Scientist: What surface does this minibinder cover on its target, a bacterial HTH LytTR-type domain-containing protein?

Colleague: It lies across a short strand and a neighbouring helix near the target's C-terminal end. The structures and binding effects here are all computed, not measured.

Scientist: Here is the target: MWVLQRNREREVLIQTGDTVVKIPVSQILYIEKSKNYLEYHTRDQVYRIRGTIADVEDAFRKEGFSKCISGCLVNLKYVTKASKDTVWLSDITLPISRQRRNGFKEDLMRYMGGGY

And the starting binder: SKREELETMVQYLDIQLALIIEDTEEVIRLGGGGEESARLIASIKKDSKIFSKNFRKFLRELREFLQ

In silico complex, binder last:
Amino acid sequence: MWVLQRNREREVLIQTGDTVVKIPVSQILYIEKSKNYLEYHTRDQVYRIRGTIADVEDAFRKEGFSKCISGCLVNLKYVTKASKDTVWLSDITLPISRQRRNGFKEDLMRYMGGGY
Amino acid sequence: SKREELETMVQYLDIQLALIIEDTEEVIRLGGGGEESARLIASIKKDSKIFSKNFRKFLRELREFLQ
């Protein structure tokens, strides 16, 4: 579960059991599906929360994320290099599926063009 | 900082150019004809306009920084 809380800084609220953890959206590098869980990868740690890419895709697209494969959303803010089938977030390498190649490139070009 | 903004602009120009070059090479591989080549050519035209706009902005900001 997640909710955007603040106009100045967007945060994801993640409920694990009875505890709520706040993650600034700006700290998330990429979100990856693992079975019935989503892994929110930050530089310091990985948060595992039940869910699907479909549940969160639209909200994170509005925050500058794009789907590189069916199971992964990339924060375009962190992209340092790209090719037709690969995206780099510094030392992290993620694939781009054939189905997402055109859409991911369009999203990345728009992001880098400024002013979305 | 201004230096960091310029570095980000250069990084983005590099990525944008690499993607345009890949599309151009794919058009050549396909022989330049057909529906897929037409789609790629339209994409190259659009992306080149974005690149040109960003490059001109970069040059303007660089000139101001060097003053």

For the first step, give me a call on I15N with E22A: keep, cut, or indifferent?

Colleague: Cut; predicted binding worsens sharply. In the binder's first helix, I15 rests against the target's T80, K81 and M112, while E22 lies against the target's S83 and hydrogen-bonds to the backbone of K84. The variant has no reliable bound pose. Lost hydrophobic packing or the lost hydrogen bond could be responsible, but this pair cannot separate them.

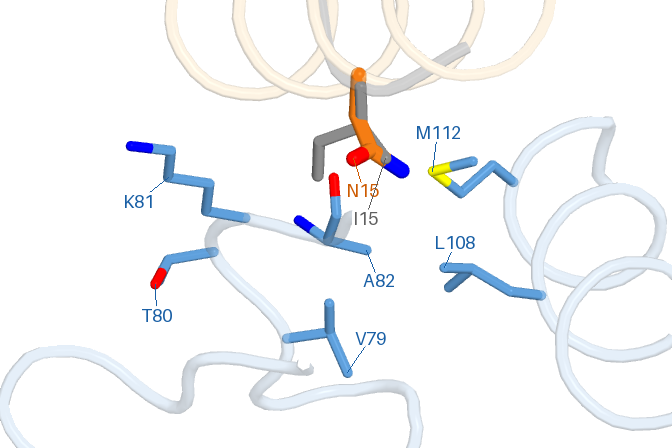
I15N overlaid on the earlier pose near the target's T80, K81 and M112, with the old side chain gray, the new one orange and target residues blue. Dashes in these pictures mark polar contacts in a single prediction; the description keeps to bonds found in a majority of the models.

Scientist: Should I15H go into the affinity-maturation round?

Colleague: No; it seems to undermine predicted binding badly, and again no convincing pose emerges. This time position 15 changes alone. Isoleucine probably fits between the target's strand and M112 in a way that polar side chains cannot.

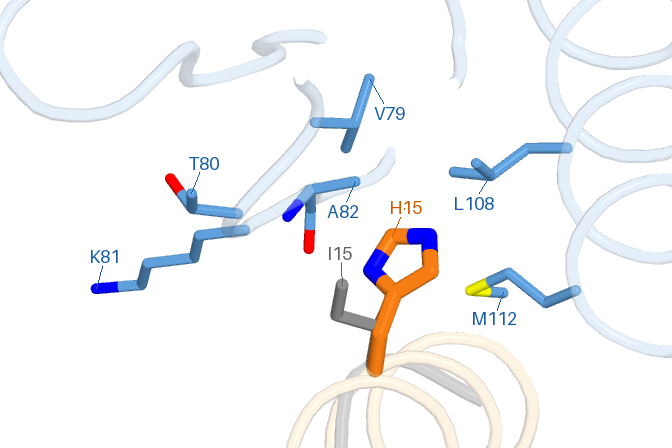
I15H overlaid on the earlier pose, with the target's T80, K81 and M112.

Scientist: Is L19R predicted to improve on the best design so far?

Colleague: No, it is a large setback. One helical turn beyond I15, the binder's L19 nestles against the target's A82, S83 and K105. With arginine, the binder finds no dependable placement, plausibly because a positive charge replaces a greasy contact beside a target lysine.

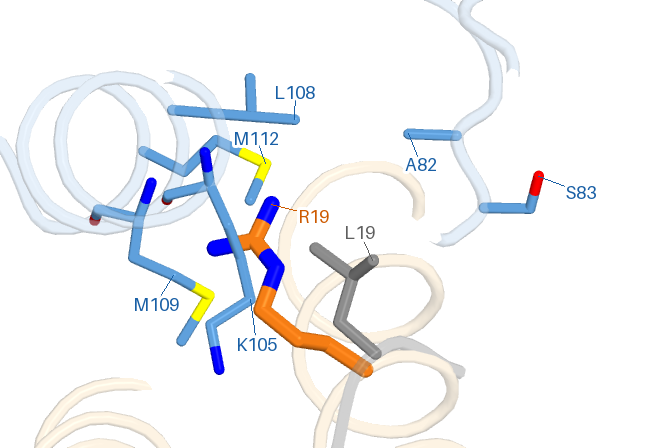
L19R overlaid on the earlier pose, with the target's A82, S83 and K105.

Scientist: Does the E22K variant lose affinity for the target?

Colleague: Yes, much of its predicted affinity is lost, and its pose becomes uncertain. The binder's glutamate can accept a hydrogen bond from the backbone of the target's K84. Lysine's side chain cannot, and it may also repel K84.

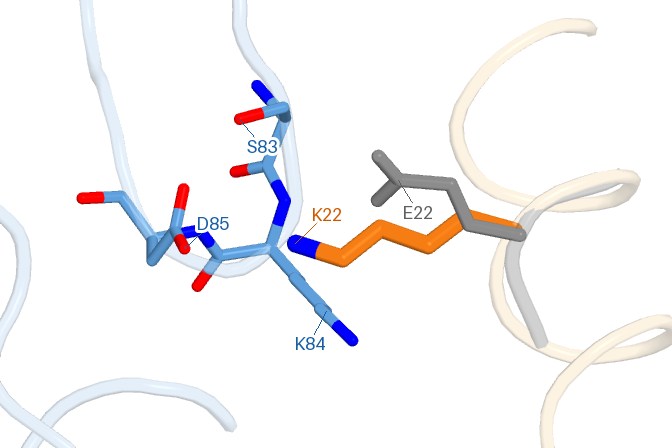
E22K overlaid on the earlier pose, with the target's S83, K84 and D85.

Scientist: How does binding shift, if at all, with D23G?

Colleague: It is not predicted to shift. The binder's D23, in the first helix, forms a salt bridge with the target's K105, and glycine makes no lasting contact. The bridge may be dispensable because the binder's S43 and D47 also engage that lysine. We stay with the starting design.

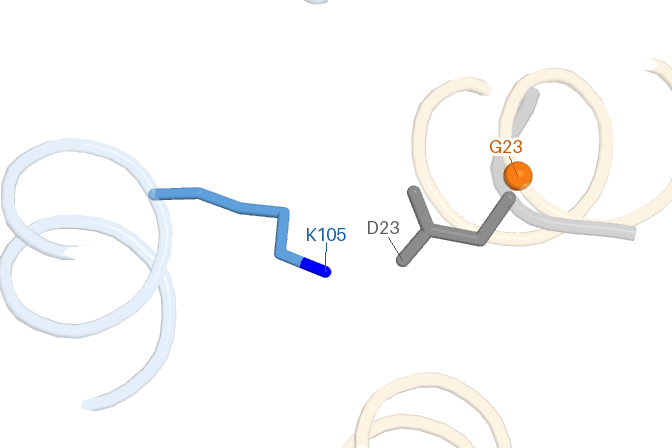
D23G beside the target's K105.

Scientist: What is your call on D47R: keep, cut, or indifferent?

Colleague: Cut; modelled binding worsens. D47, in the binder's second helix, pairs with the target's K105 and leans on M109. Arginine retains the M109 contact, but the salt bridge goes, as does the hydrogen bond from the binder's S43 to K105. Reversing the charge likely disturbs the polar network around that lysine.

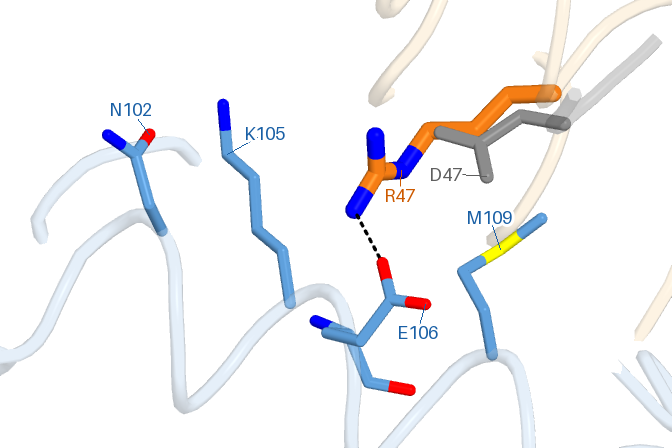
D47R with the target's N102, K105, E106 and M109.

Scientist: Does L19H belong in the affinity-maturation round?

Colleague: No; predicted binding suffers greatly. Leucine's fit against the target's A82, S83 and K105 gives way to an unresolved pose. Histidine is usually neutral, which suggests that a polar group close to the backbone is troublesome here even without a full charge.

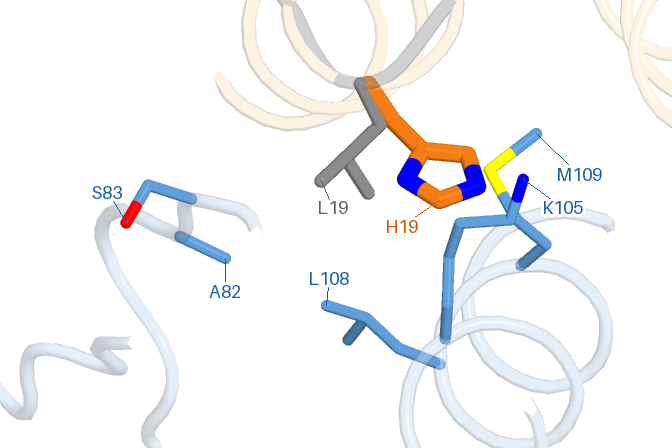
L19H overlaid on the earlier pose, with the target's A82, S83 and K105.

Scientist: Would you expect T8R to improve on the best design so far?

Colleague: Yes, it is a predicted improvement. Threonine, early in the binder's first helix, has no consistent contact with the target. Arginine hydrogen-bonds to the backbone of the target's K77, so a longer reach probably helps. This becomes the best design so far.

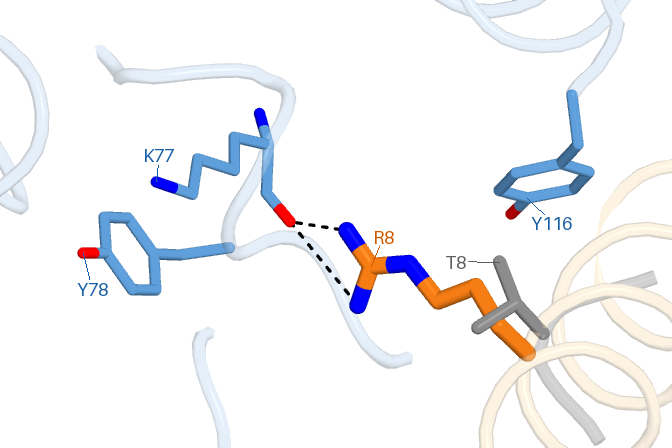
T8R with the target's K77, Y78 and Y116.

Scientist: Does R39K cost any affinity?

Colleague: Yes, predicted affinity falls. In this design, R39 in the binder's second helix hydrogen-bonds to the target's N102, whereas lysine settles on no partner. The charge is unchanged, so arginine's length and branched hydrogen-bonding tip may be what matter.

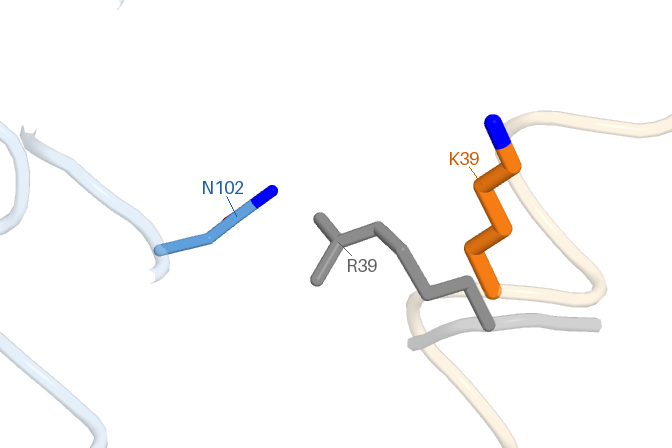
R39K beside the target's N102.

Scientist: Which way does binding move, if at all, with L19K?

Colleague: Far downward, in the predictions. Leucine's contacts with the target's A82, S83 and K105 are replaced by no trustworthy pose. As with arginine, the likely problem is a charge where hydrophobic packing is needed.

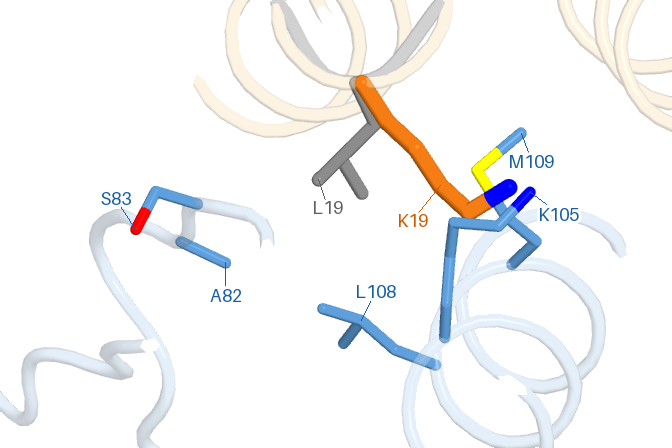
L19K overlaid on the earlier pose, with the target's A82, S83 and K105.

Scientist: And R39W: keep, cut, or indifferent?

Colleague: Cut; computed binding weakens. Tryptophan lies against the target's N102 but loses arginine's hydrogen bond. Elsewhere, the binder's N54 gains a contact with the target's Y116, evidently without making up the difference. Both replacements at 39 point to that hydrogen bond being useful.

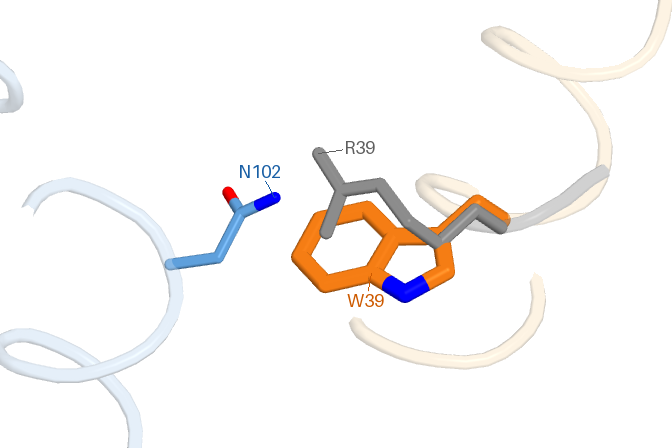
R39W beside the target's N102.

Scientist: Should Q16M go forward into maturation?

Colleague: Yes; it boosts predicted binding greatly. Position 16, in the binder's first helix, touches the target's M109 and M112 both before and after. The partners are unchanged, so the gain probably comes from chemistry: a flexible, nonpolar side chain suits two methionines better than an amide that must give up water. The best design so far now carries T8R and Q16M.

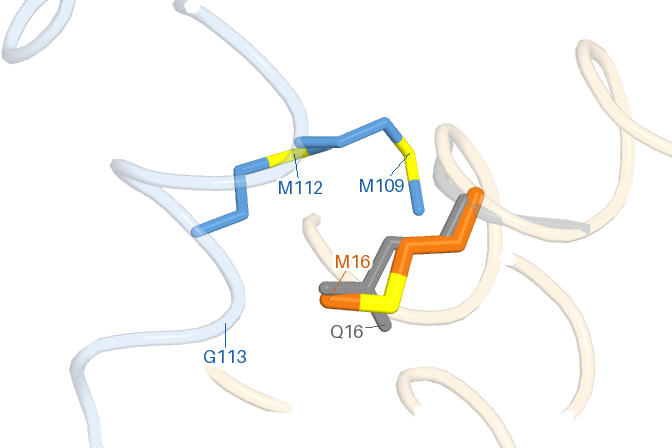
Q16M with the target's M109, M112 and G113.

Scientist: Is N54F with E61K predicted to be an improvement?

Colleague: Yes, it is. Both sit in the binder's second helix. N54 only grazes the target's M112, G113 and Y116, while phenylalanine presses against all three. E61 has no regular partner, but lysine lies along the target's Y116. The binder's E5 and R8 also gain contacts with that tyrosine, and R8 adds a hydrogen bond to the target's V79 backbone. Enclosing the target's tail may explain the gain, though neither mutation can be credited alone. Both are carried forward.

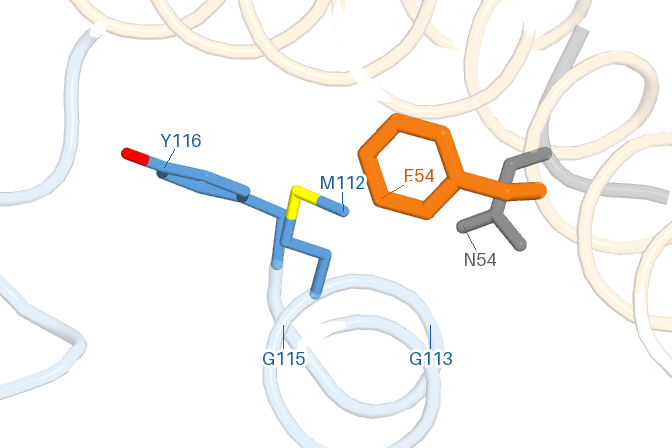
N54F with the target's M112, G113, G115 and Y116.

Scientist: Does the D23P variant lose affinity?

Colleague: No, predicted affinity is preserved. Proline just brushes the target's K105, so the salt bridge goes, and the binder's R39 loses its bond to the target's N102. Meanwhile, the binder's L19 gains a backbone hydrogen bond to the target's K105 and a contact with M109, and the binder's K57 bonds to the target's G113 backbone. These changes may offset one another. We retain D23.

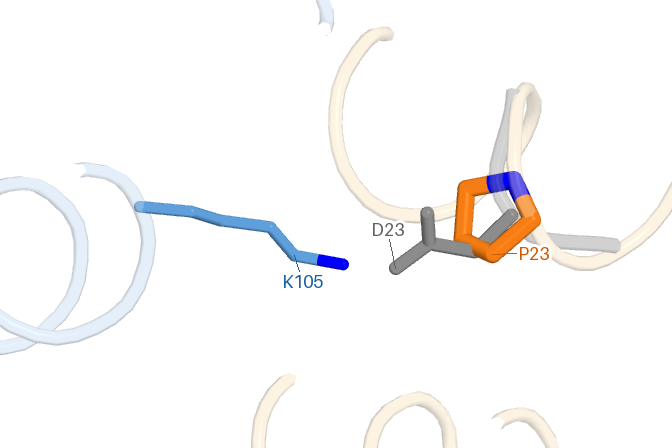
D23P beside the target's K105.

Scientist: How does binding shift with R8K?

Colleague: It holds about level in the predictions. Lysine gives up arginine's hydrogen bonds to the backbone of the target's K77 and V79, but still rests on Y116. A long, positively charged side chain may therefore matter more than those particular bonds. Arginine stays.

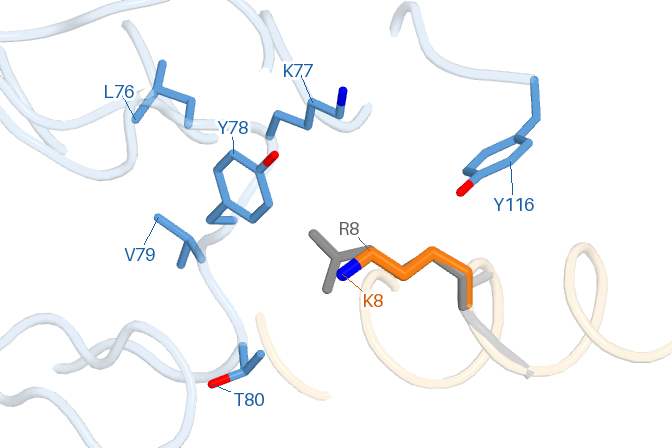
R8K with the target's K77, V79 and Y116.

Scientist: Give me a call on Q11E: keep, cut, or indifferent?

Colleague: Indifferent; modelled binding is flat. In the binder's first helix, glutamine and glutamate both lean on the target's T80. They have nearly the same shape, and the added charge seems to matter little. Q11 remains.

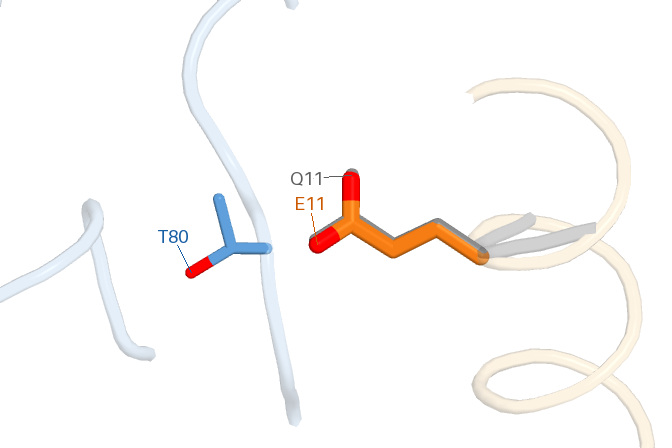
Q11E beside the target's T80.

Scientist: Should E5Y with I50D go into the affinity-maturation round?

Colleague: No; the pair severely undermines predicted binding. Near the binder's N-terminus, tyrosine touches the target's Y116 just as E5 does. In the second helix, I50 sits against the target's M109, which aspartate hardly reaches. The binder also loses K46's salt bridge to the target's E106, K57's hydrogen bond to the G115 backbone, and K61's contact with Y116. A charge beside the methionine is a plausible cause, but neither mutation appears alone.

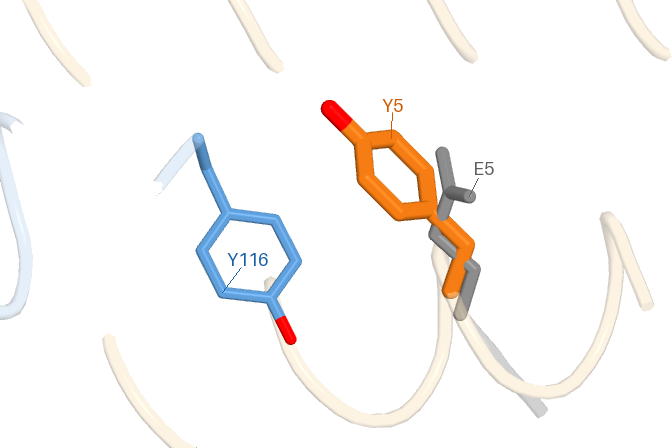
E5Y beside the target's Y116.

Scientist: Is L19Y predicted to beat the best design so far?

Colleague: No, they are roughly equal. Tyrosine preserves leucine's contacts with the target's A82, S83 and K105 and extends to L108 and M109. Its large, mostly nonpolar ring probably supplies the packing that arginine, histidine and lysine cannot, although the extra contacts bring no clear gain. Leucine stays.

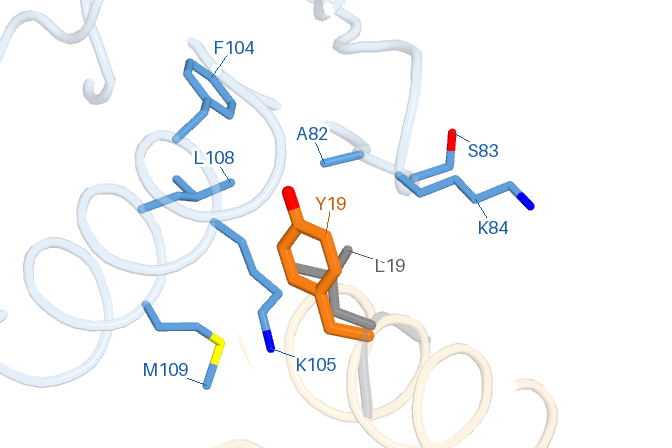
L19Y with the target's A82, S83, K105, L108 and M109.

Scientist: Which design is best overall?

Colleague: The one carrying T8R, Q16M, N54F and E61K. It is predicted to bind far better than the start, and its modelled interface is confident. Its sequence is: SKREELERMVQYLDIMLALIIEDTEEVIRLGGGGEESARLIASIKKDSKIFSKFFRKFLRKLREFLQ

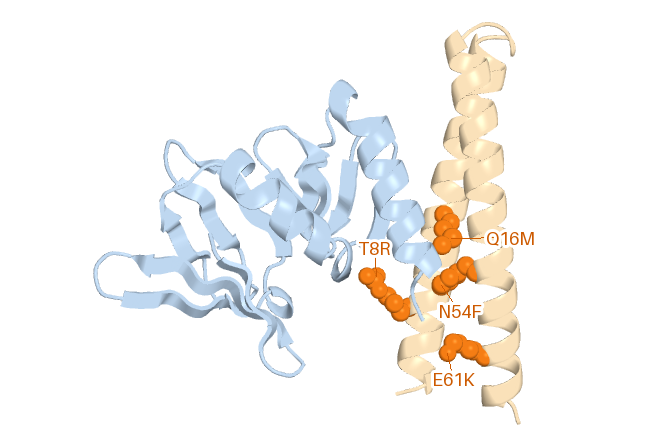
The whole final complex, with the target pale blue, the binder pale orange and the side chains that differ from the start as orange spheres.

Scientist: So what does this target want from a binder?

Colleague: The predictions favor a hydrophobic centre: isoleucine at binder position 15 against the target's strand, methionine at 16 against the target's M109 and M112, and leucine or tyrosine at 19. The binder's I50 probably belongs to that centre too. Around the target's tail and Y116, they favor arginine or lysine at binder position 8, and F54 together with K61.

At the polar edges, they favor the binder's E22 for the target's K84 backbone, R39 for N102, and D47 for K105. Binder positions 11 and 23 tolerate the changes tried. The things to avoid are polar replacements at 15, histidine or positive charge at 19, charge reversal at 22 or 47, replacing arginine at 39 and, less certainly, an acid at 50.